Minibinder design against a Colwellia alpha/beta hydrolase

The target was an alpha/beta hydrolase from Colwellia sp., possibly a single domain of it. Its site spanned helices, strands and loops, mixing nonpolar and charged side chains.

Target sequence: MKTEYDFVDIHLITHSMGGLMSRSFLMKHQQDQAKFYVSLYMTINSPLYGMASARLGVESSPIVIASWLDLATDSDYIRRVHRWHMPDETAYHLVFSYLPGEEGDGVVPMNSQLSLSLQDEATKTYGFEAQHAQILKQEEFVQRFHKILAEHYEKLGLNKAD

Starting 81-residue minibinder: MRRRRYRLKNGEEIDVDDVIIGDPVDVPPPSSFDEIHENEVIVDGEEGFPDFDAFADELYDRVRRLVDAGEPPKVRFRRRR

Backbone model:
């Protein structure tokens, strides 16, 4: 029952490239003895399997930016963050979006935002019809986001509703 | 709601839960994406990161220091222009 003693409970909510960075955060946390744990992790429209346009930028530019190398679909970074397993104590909510007639959200392809492996890792997967940044203000997403948090708090006994 | 099968352009099929677009949820929100509550860490990655591991280490160290100091780990992490 380590969640009841001396540990702070963190909810890690991420959008776009923040989802990739936060997997590295979680990998570091697993190897550390910090006085916190992460009970909820959410990625929203994240390029979890990289982007082909990042590789084109590397090949077309006289200057190579390290994050472009890491974001390439075949990079060592992308492979490394997917060899790691989500801890059992972390509920993972995988959010993606798409535009009508497109295979992505206008920035990130759908096959970078999710996969069967990610869906198996996730507690639940959620799809919305929205553009990459516009999802964050879409009423349907905002309502679902609040419901996800409310249900999570209720499970942990942190619900303040009567 | 029913699980929805989605077909990608390369022919690969993926299964997702249906998007639930129903009546407004009558549950008071404990937080929103535009605000941070005590134990929430929000990472907005719209701005580029020159090194994902370095940024993850910086965020981790900041959260770790706040927790070790007994302070709320309220963090919104993004690169400023």

All structures and outcomes here were computed, and none came from an assay. The starting design had no reliable modelled pose. Each step mutated the binder and was compared with the parent sequence, the best design up to that point.

Step 1. K9L, in a loop, and F52L, in the helix, were predicted to strengthen binding and were kept. A defined pose emerged, with binder L52 against target Y77, while binder L9 found no consistent partner. Leucine may have fitted there better than the bulkier phenylalanine, though neither mutation was tried alone.

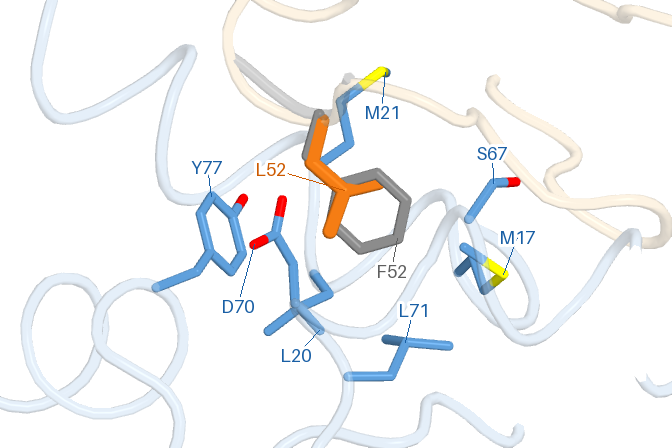
F52L near target M17, L20, M21 and Y77, with the old side chain gray, the new one orange and target residues blue. Each close-up shows one of several predicted models, with close polar atoms joined by dashes; the description keeps to bonds found in a majority of the models.

Step 2. The loop mutations E47A and P50D left predicted affinity essentially unchanged and were not retained. Position 47 had no lasting contact either way, and proline and aspartate at 50 both only grazed target S67, suggesting that these side chains contributed little.

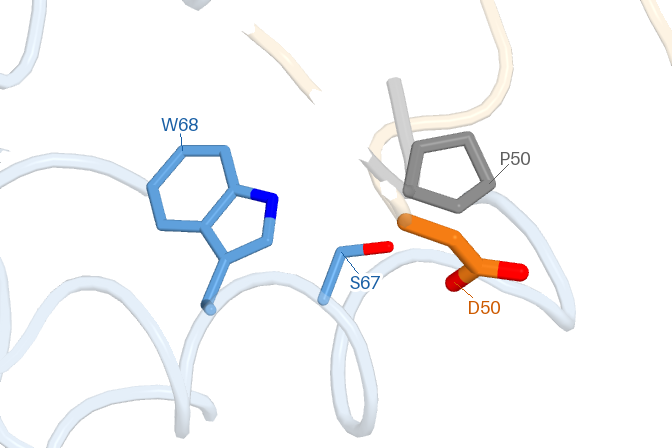
P50D near target S67 and W68.

Step 3. With the strand mutations R4L and V43Y, predicted affinity fell, and the pair was dropped. The pose became uncertain. Binder R4 had made no stable contact, but V43 had formed backbone hydrogen bonds with target I13 and H15 while nestling against T14, G18 and M21. Tyrosine was probably too large for that space.

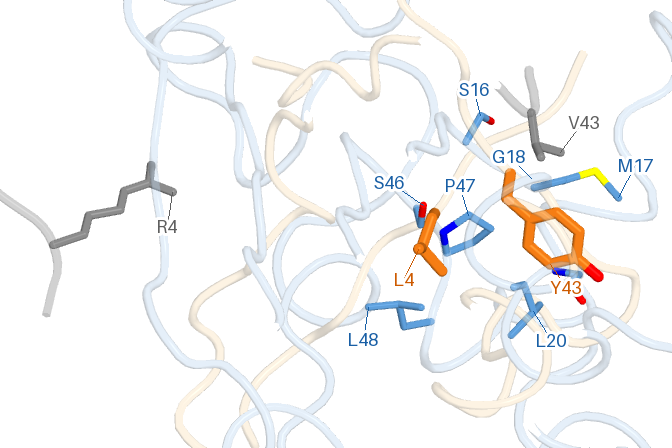
V43Y and R4L overlaid on the earlier pose, with target M17, G18, L20 and M21.

Step 4. F49V and P50H in a loop, with Y60S in the helix, were computed to be strongly unfavorable and were discarded. No reliable pose remained. Binder F49 had touched target M21, and binder Y60 had covered target F25, K28, H29, D32 and F36. Removing both rings plausibly cost too much packing.

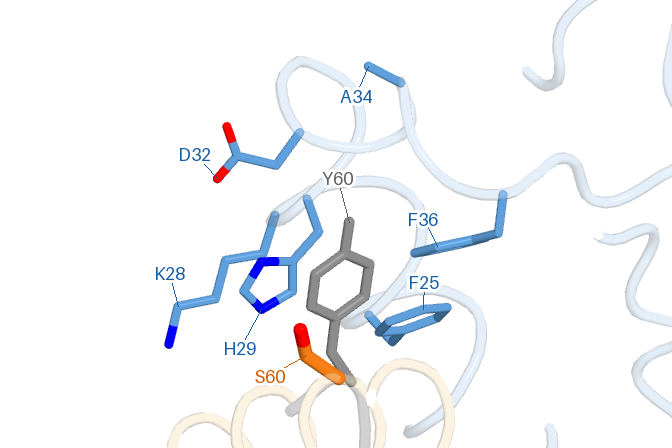
Y60S near target F25, K28, H29, D32 and F36.

Step 5. V43I alone was predicted to boost binding and was carried forward. Isoleucine preserved the strand's backbone bonds and extended its packing to target L12 and S22. One extra carbon apparently filled space that valine had left empty, outweighing hydrogen bonds lost elsewhere to target H15 and S24.

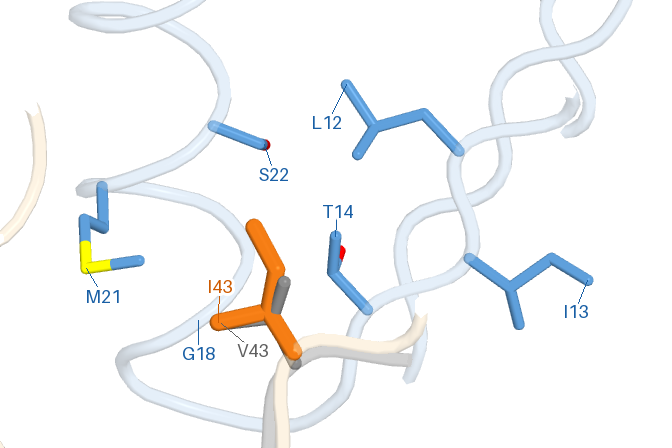
V43I among target L12, T14, G18, M21 and S22.

Step 6. Predicted affinity fell sharply with V25M, in a loop, and Y60H, and both were set aside. Binder V25 had rested on target Q143, and binder Y60 had hydrogen-bonded to target D32. The variant lacked a dependable pose, and this step could not separate the two effects.

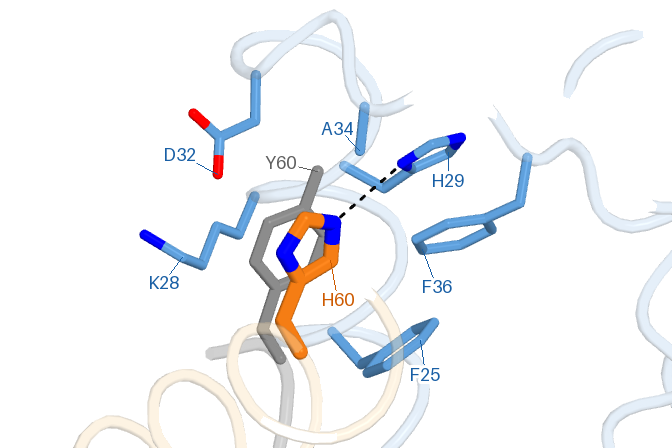
Y60H near target F25, H29, D32 and F36.

Step 7. The helix variant with L59Y and Y60H was predicted to bind much more weakly and was not kept. Its pose was again unresolved. Binder L59 had lain against target M21 and F25, a greasy surface where a larger ring with a polar hydroxyl may have fitted poorly.

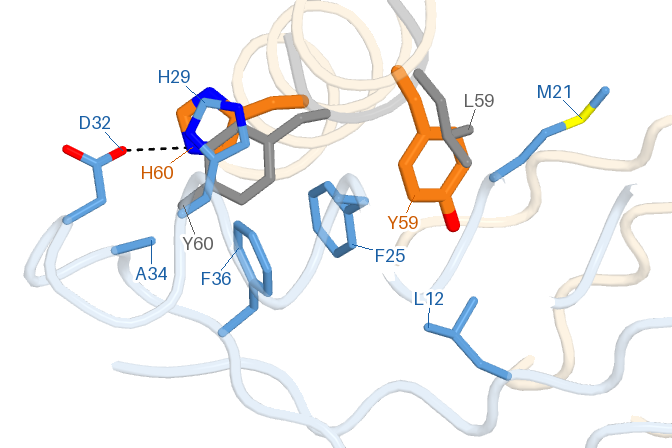
L59Y and Y60H near target M21, F25, H29 and F36.

Step 8. D18N, in a strand, and L52F were predicted to weaken binding greatly, so the parent sequence stood. Binder D18 had only skimmed target K124 and T125, whereas binder L52 had sat among target M17, L20, M21 and Y77. As in the starting design, phenylalanine at 52 coincided with an undefined pose, hinting at crowding.

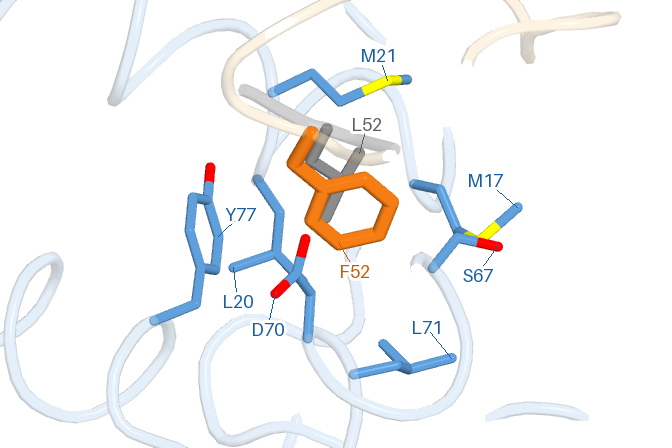
L52F near target M17, L20, M21 and Y77.

Step 9. E13V, in a strand, with F55E and Y60H in the helix, was computed to be strongly favorable, and all three entered the parent sequence. Position 13 still only brushed target L116, and position 55 still touched target M21. Binder H60 kept the tyrosine's packing but hydrogen-bonded to target H29 instead of D32. Binder D53 regained its bond to target S24, and binder A56 met target F25.

The helix may have seated better, but no single mutation could be credited. Since histidine was tolerated here, the losses in steps 6 and 7 likely reflected its accompanying mutations or the different background.

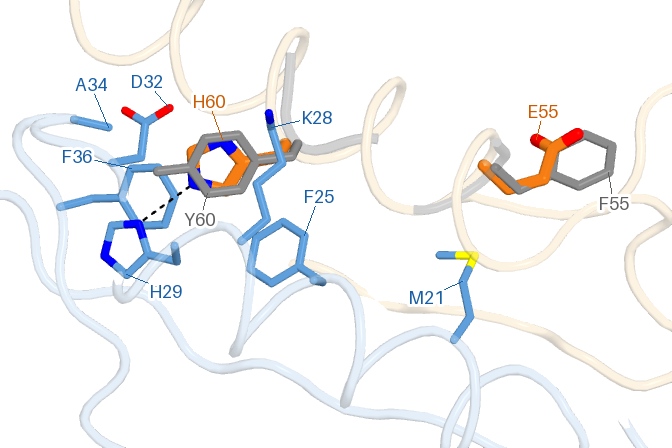
Y60H and F55E near target M21, F25, H29 and D32.

Step 10. D17N, in a loop, and V67F, in the helix, were predicted to diminish binding severely and were dropped. The model no longer settled on a pose. Binder D17 had bonded to the backbone of target T125 beside K124, and binder V67 had fitted against target V8, K35 and F36. Lost charge near the lysine or added bulk could have been responsible.

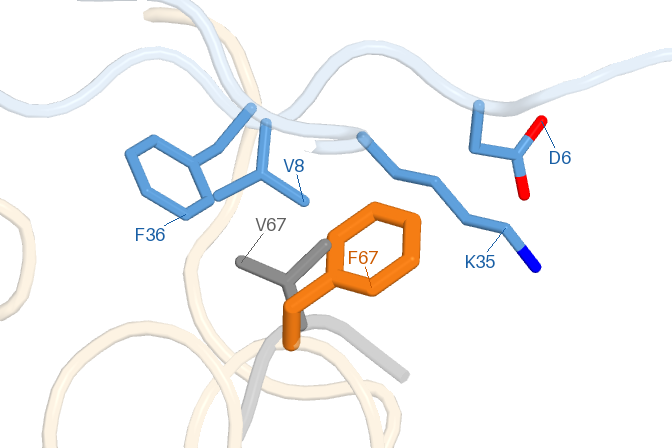
V67F near target V8, K35 and F36.

Step 11. With G48L in a loop and D53E in the helix, predicted affinity fell steeply, and neither was retained. Binder L48 gained packing on target M17 and W68. Binder E53 kept the salt bridge to target R80 but lost the hydrogen bond to S24, and the bridge from binder D57 to target K28 disappeared. The longer acid may have upset this polar network, or the loop may have needed glycine's flexibility.

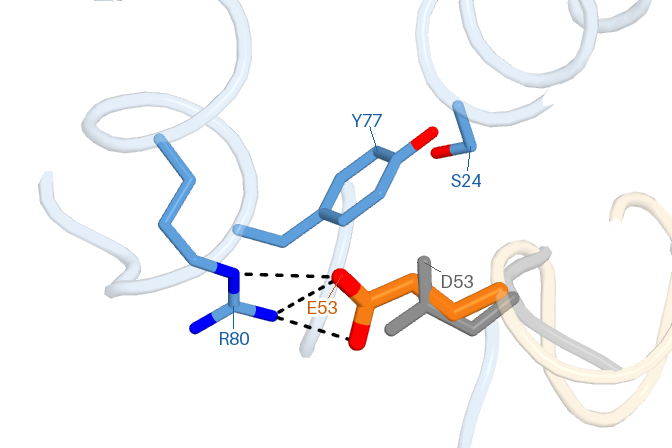
D53E near target S24, Y77 and R80.

Step 12. R7P, in a strand, and A56H, in the helix, were computed to be highly unfavorable and were discarded. No trustworthy pose was found. Binder A56 had been tucked against target M21, S24 and F25, probably leaving no room for a ring. Binder R7 had hardly reached target E103, but proline could have disrupted its strand.

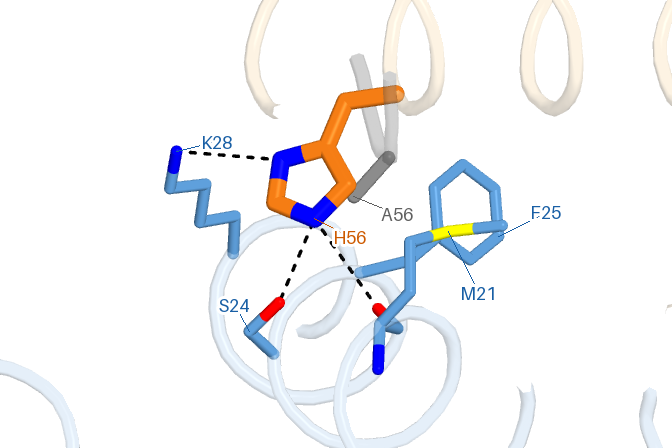
A56H near target M21, S24, F25 and K28.

Step 13. L9M and the strand mutation D15W were predicted to weaken binding and were left behind. Binder L9 had by then packed on target E103 and N111; methionine kept only E103, adding a backbone hydrogen bond. Binder W15 made a backbone bond to target Q119, but binder I20 lost target R144. The new bonds seemingly did not repay the lost packing.

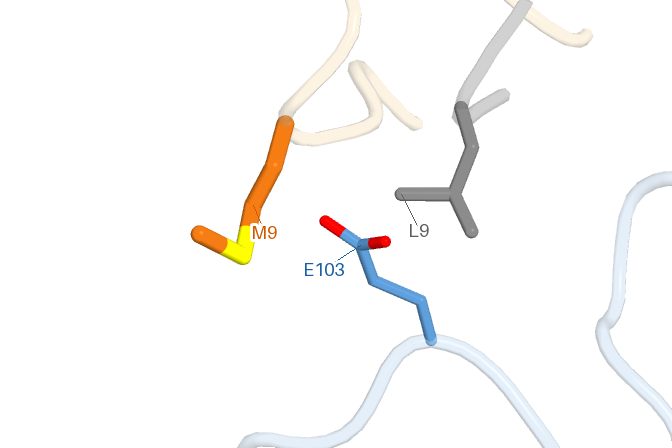
L9M near target E103, with the old binder overlaid on the new pose.

Step 14. The variant carrying S32E in a loop and V63L in the helix was predicted to bind far more weakly and was not adopted. Position 32 traded packing on target F145 for a glancing contact with K137. Position 63 stayed on target F25 and F36, but binder H60 lost target D32. Glutamate may have suited the aromatic neighbor poorly, or leucine may have nudged the helix.

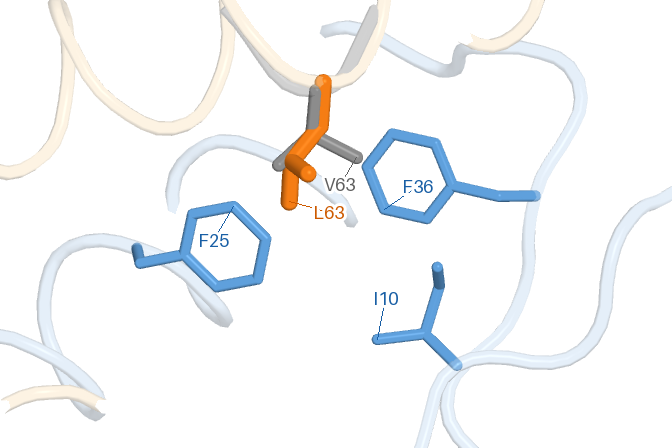
V63L near target I10, F25 and F36.

Step 15. D17Y, E55D and the strand mutation E40Y were predicted to diminish binding substantially and were dropped. The pose shifted. Position 17 left target K124 and T125 for V8, position 40 lost its hydrogen bond to target Y153, and position 55 nearly lost target M21. Binder I20 also gave up its backbone pairing with target G127, suggesting that this strand had come loose.

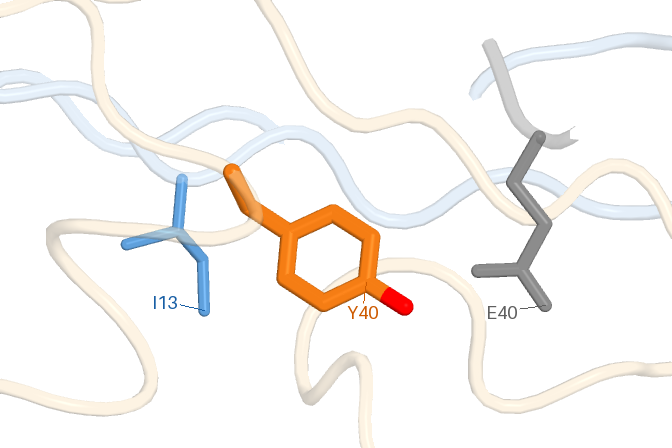
E40Y near target I13, with the old binder overlaid on the new pose.

Step 16. V25M alone was computed to be markedly unfavorable and was not kept. Valine and methionine both made only marginal contact with target E139, so the contacts did not explain the loss. The result did suggest that V25M had contributed to the decline in step 6.

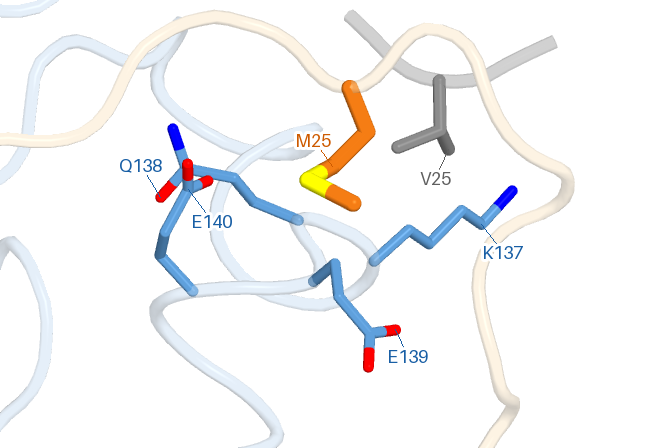
V25M near target K137, Q138, E139 and E140.

Step 17. Predicted affinity rose with D18E and E40Q, and both were kept. Binder E18 preserved the backbone pairing with target G127 and the salt bridge to R144, and added a bridge to K124. Binder Q40 lost the bond to target Y153 and only grazed H11, I13 and L149. Glutamate's longer reach was a plausible cause, though it was not isolated.

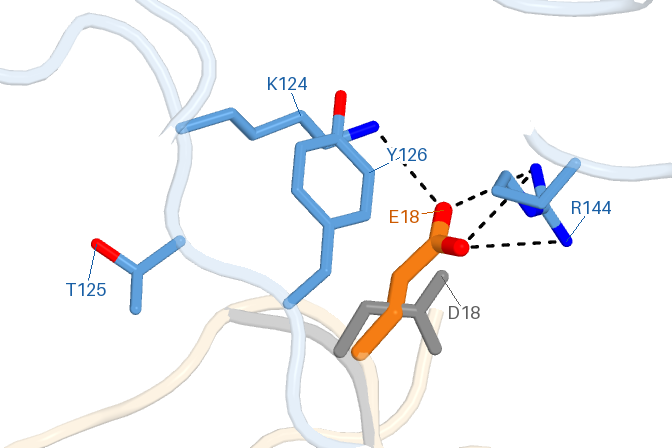
D18E near target K124 and R144.

The step 17 design was the best overall. It had a confidently modelled interface and was predicted to bind far more tightly than the start.

Final sequence: MRRRRYRLLNGEVIDVDEVIIGDPVDVPPPSSFDEIHENQVIIDGEEGFPDLDAEADELHDRVRRLVDAGEPPKVRFRRRR

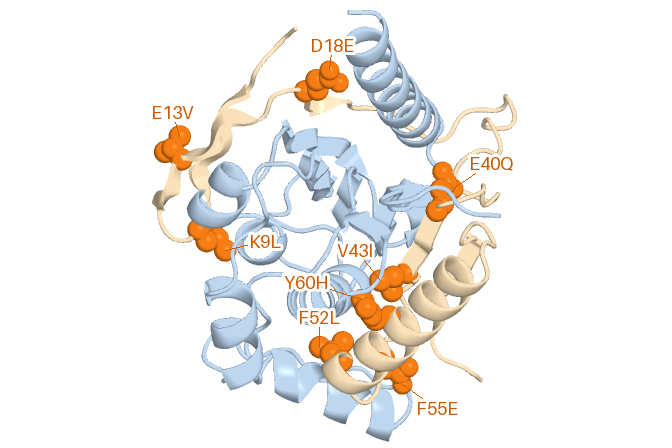
The final complex, with the target pale blue, the binder pale orange and side chains that differ from the start as orange spheres.

The predictions favored a binder that paired its backbone with the target in two places: binder V41, I43 and G45 along target H11 to H15, and binder E18 and I20 at target G127. Isoleucine at 43 had the clearest support as a single change. On the target surface around M21, F25 and F36, the favored binder helix carried leucines at 52 and 59, alanine at 56, valines at 63 and 67, and histidine at 60, with F49 alongside. Binder acids complemented the target's basic residues: D53 at R80, D57 at K28, and E18 at K124 and R144.

The predictions disfavored methionine at binder position 25. They also disfavored variants with aromatic rings at 43, 52, 56, 59 or 67, serine at 60, or replacements for D17 or D53, although each of those changes came with other mutations.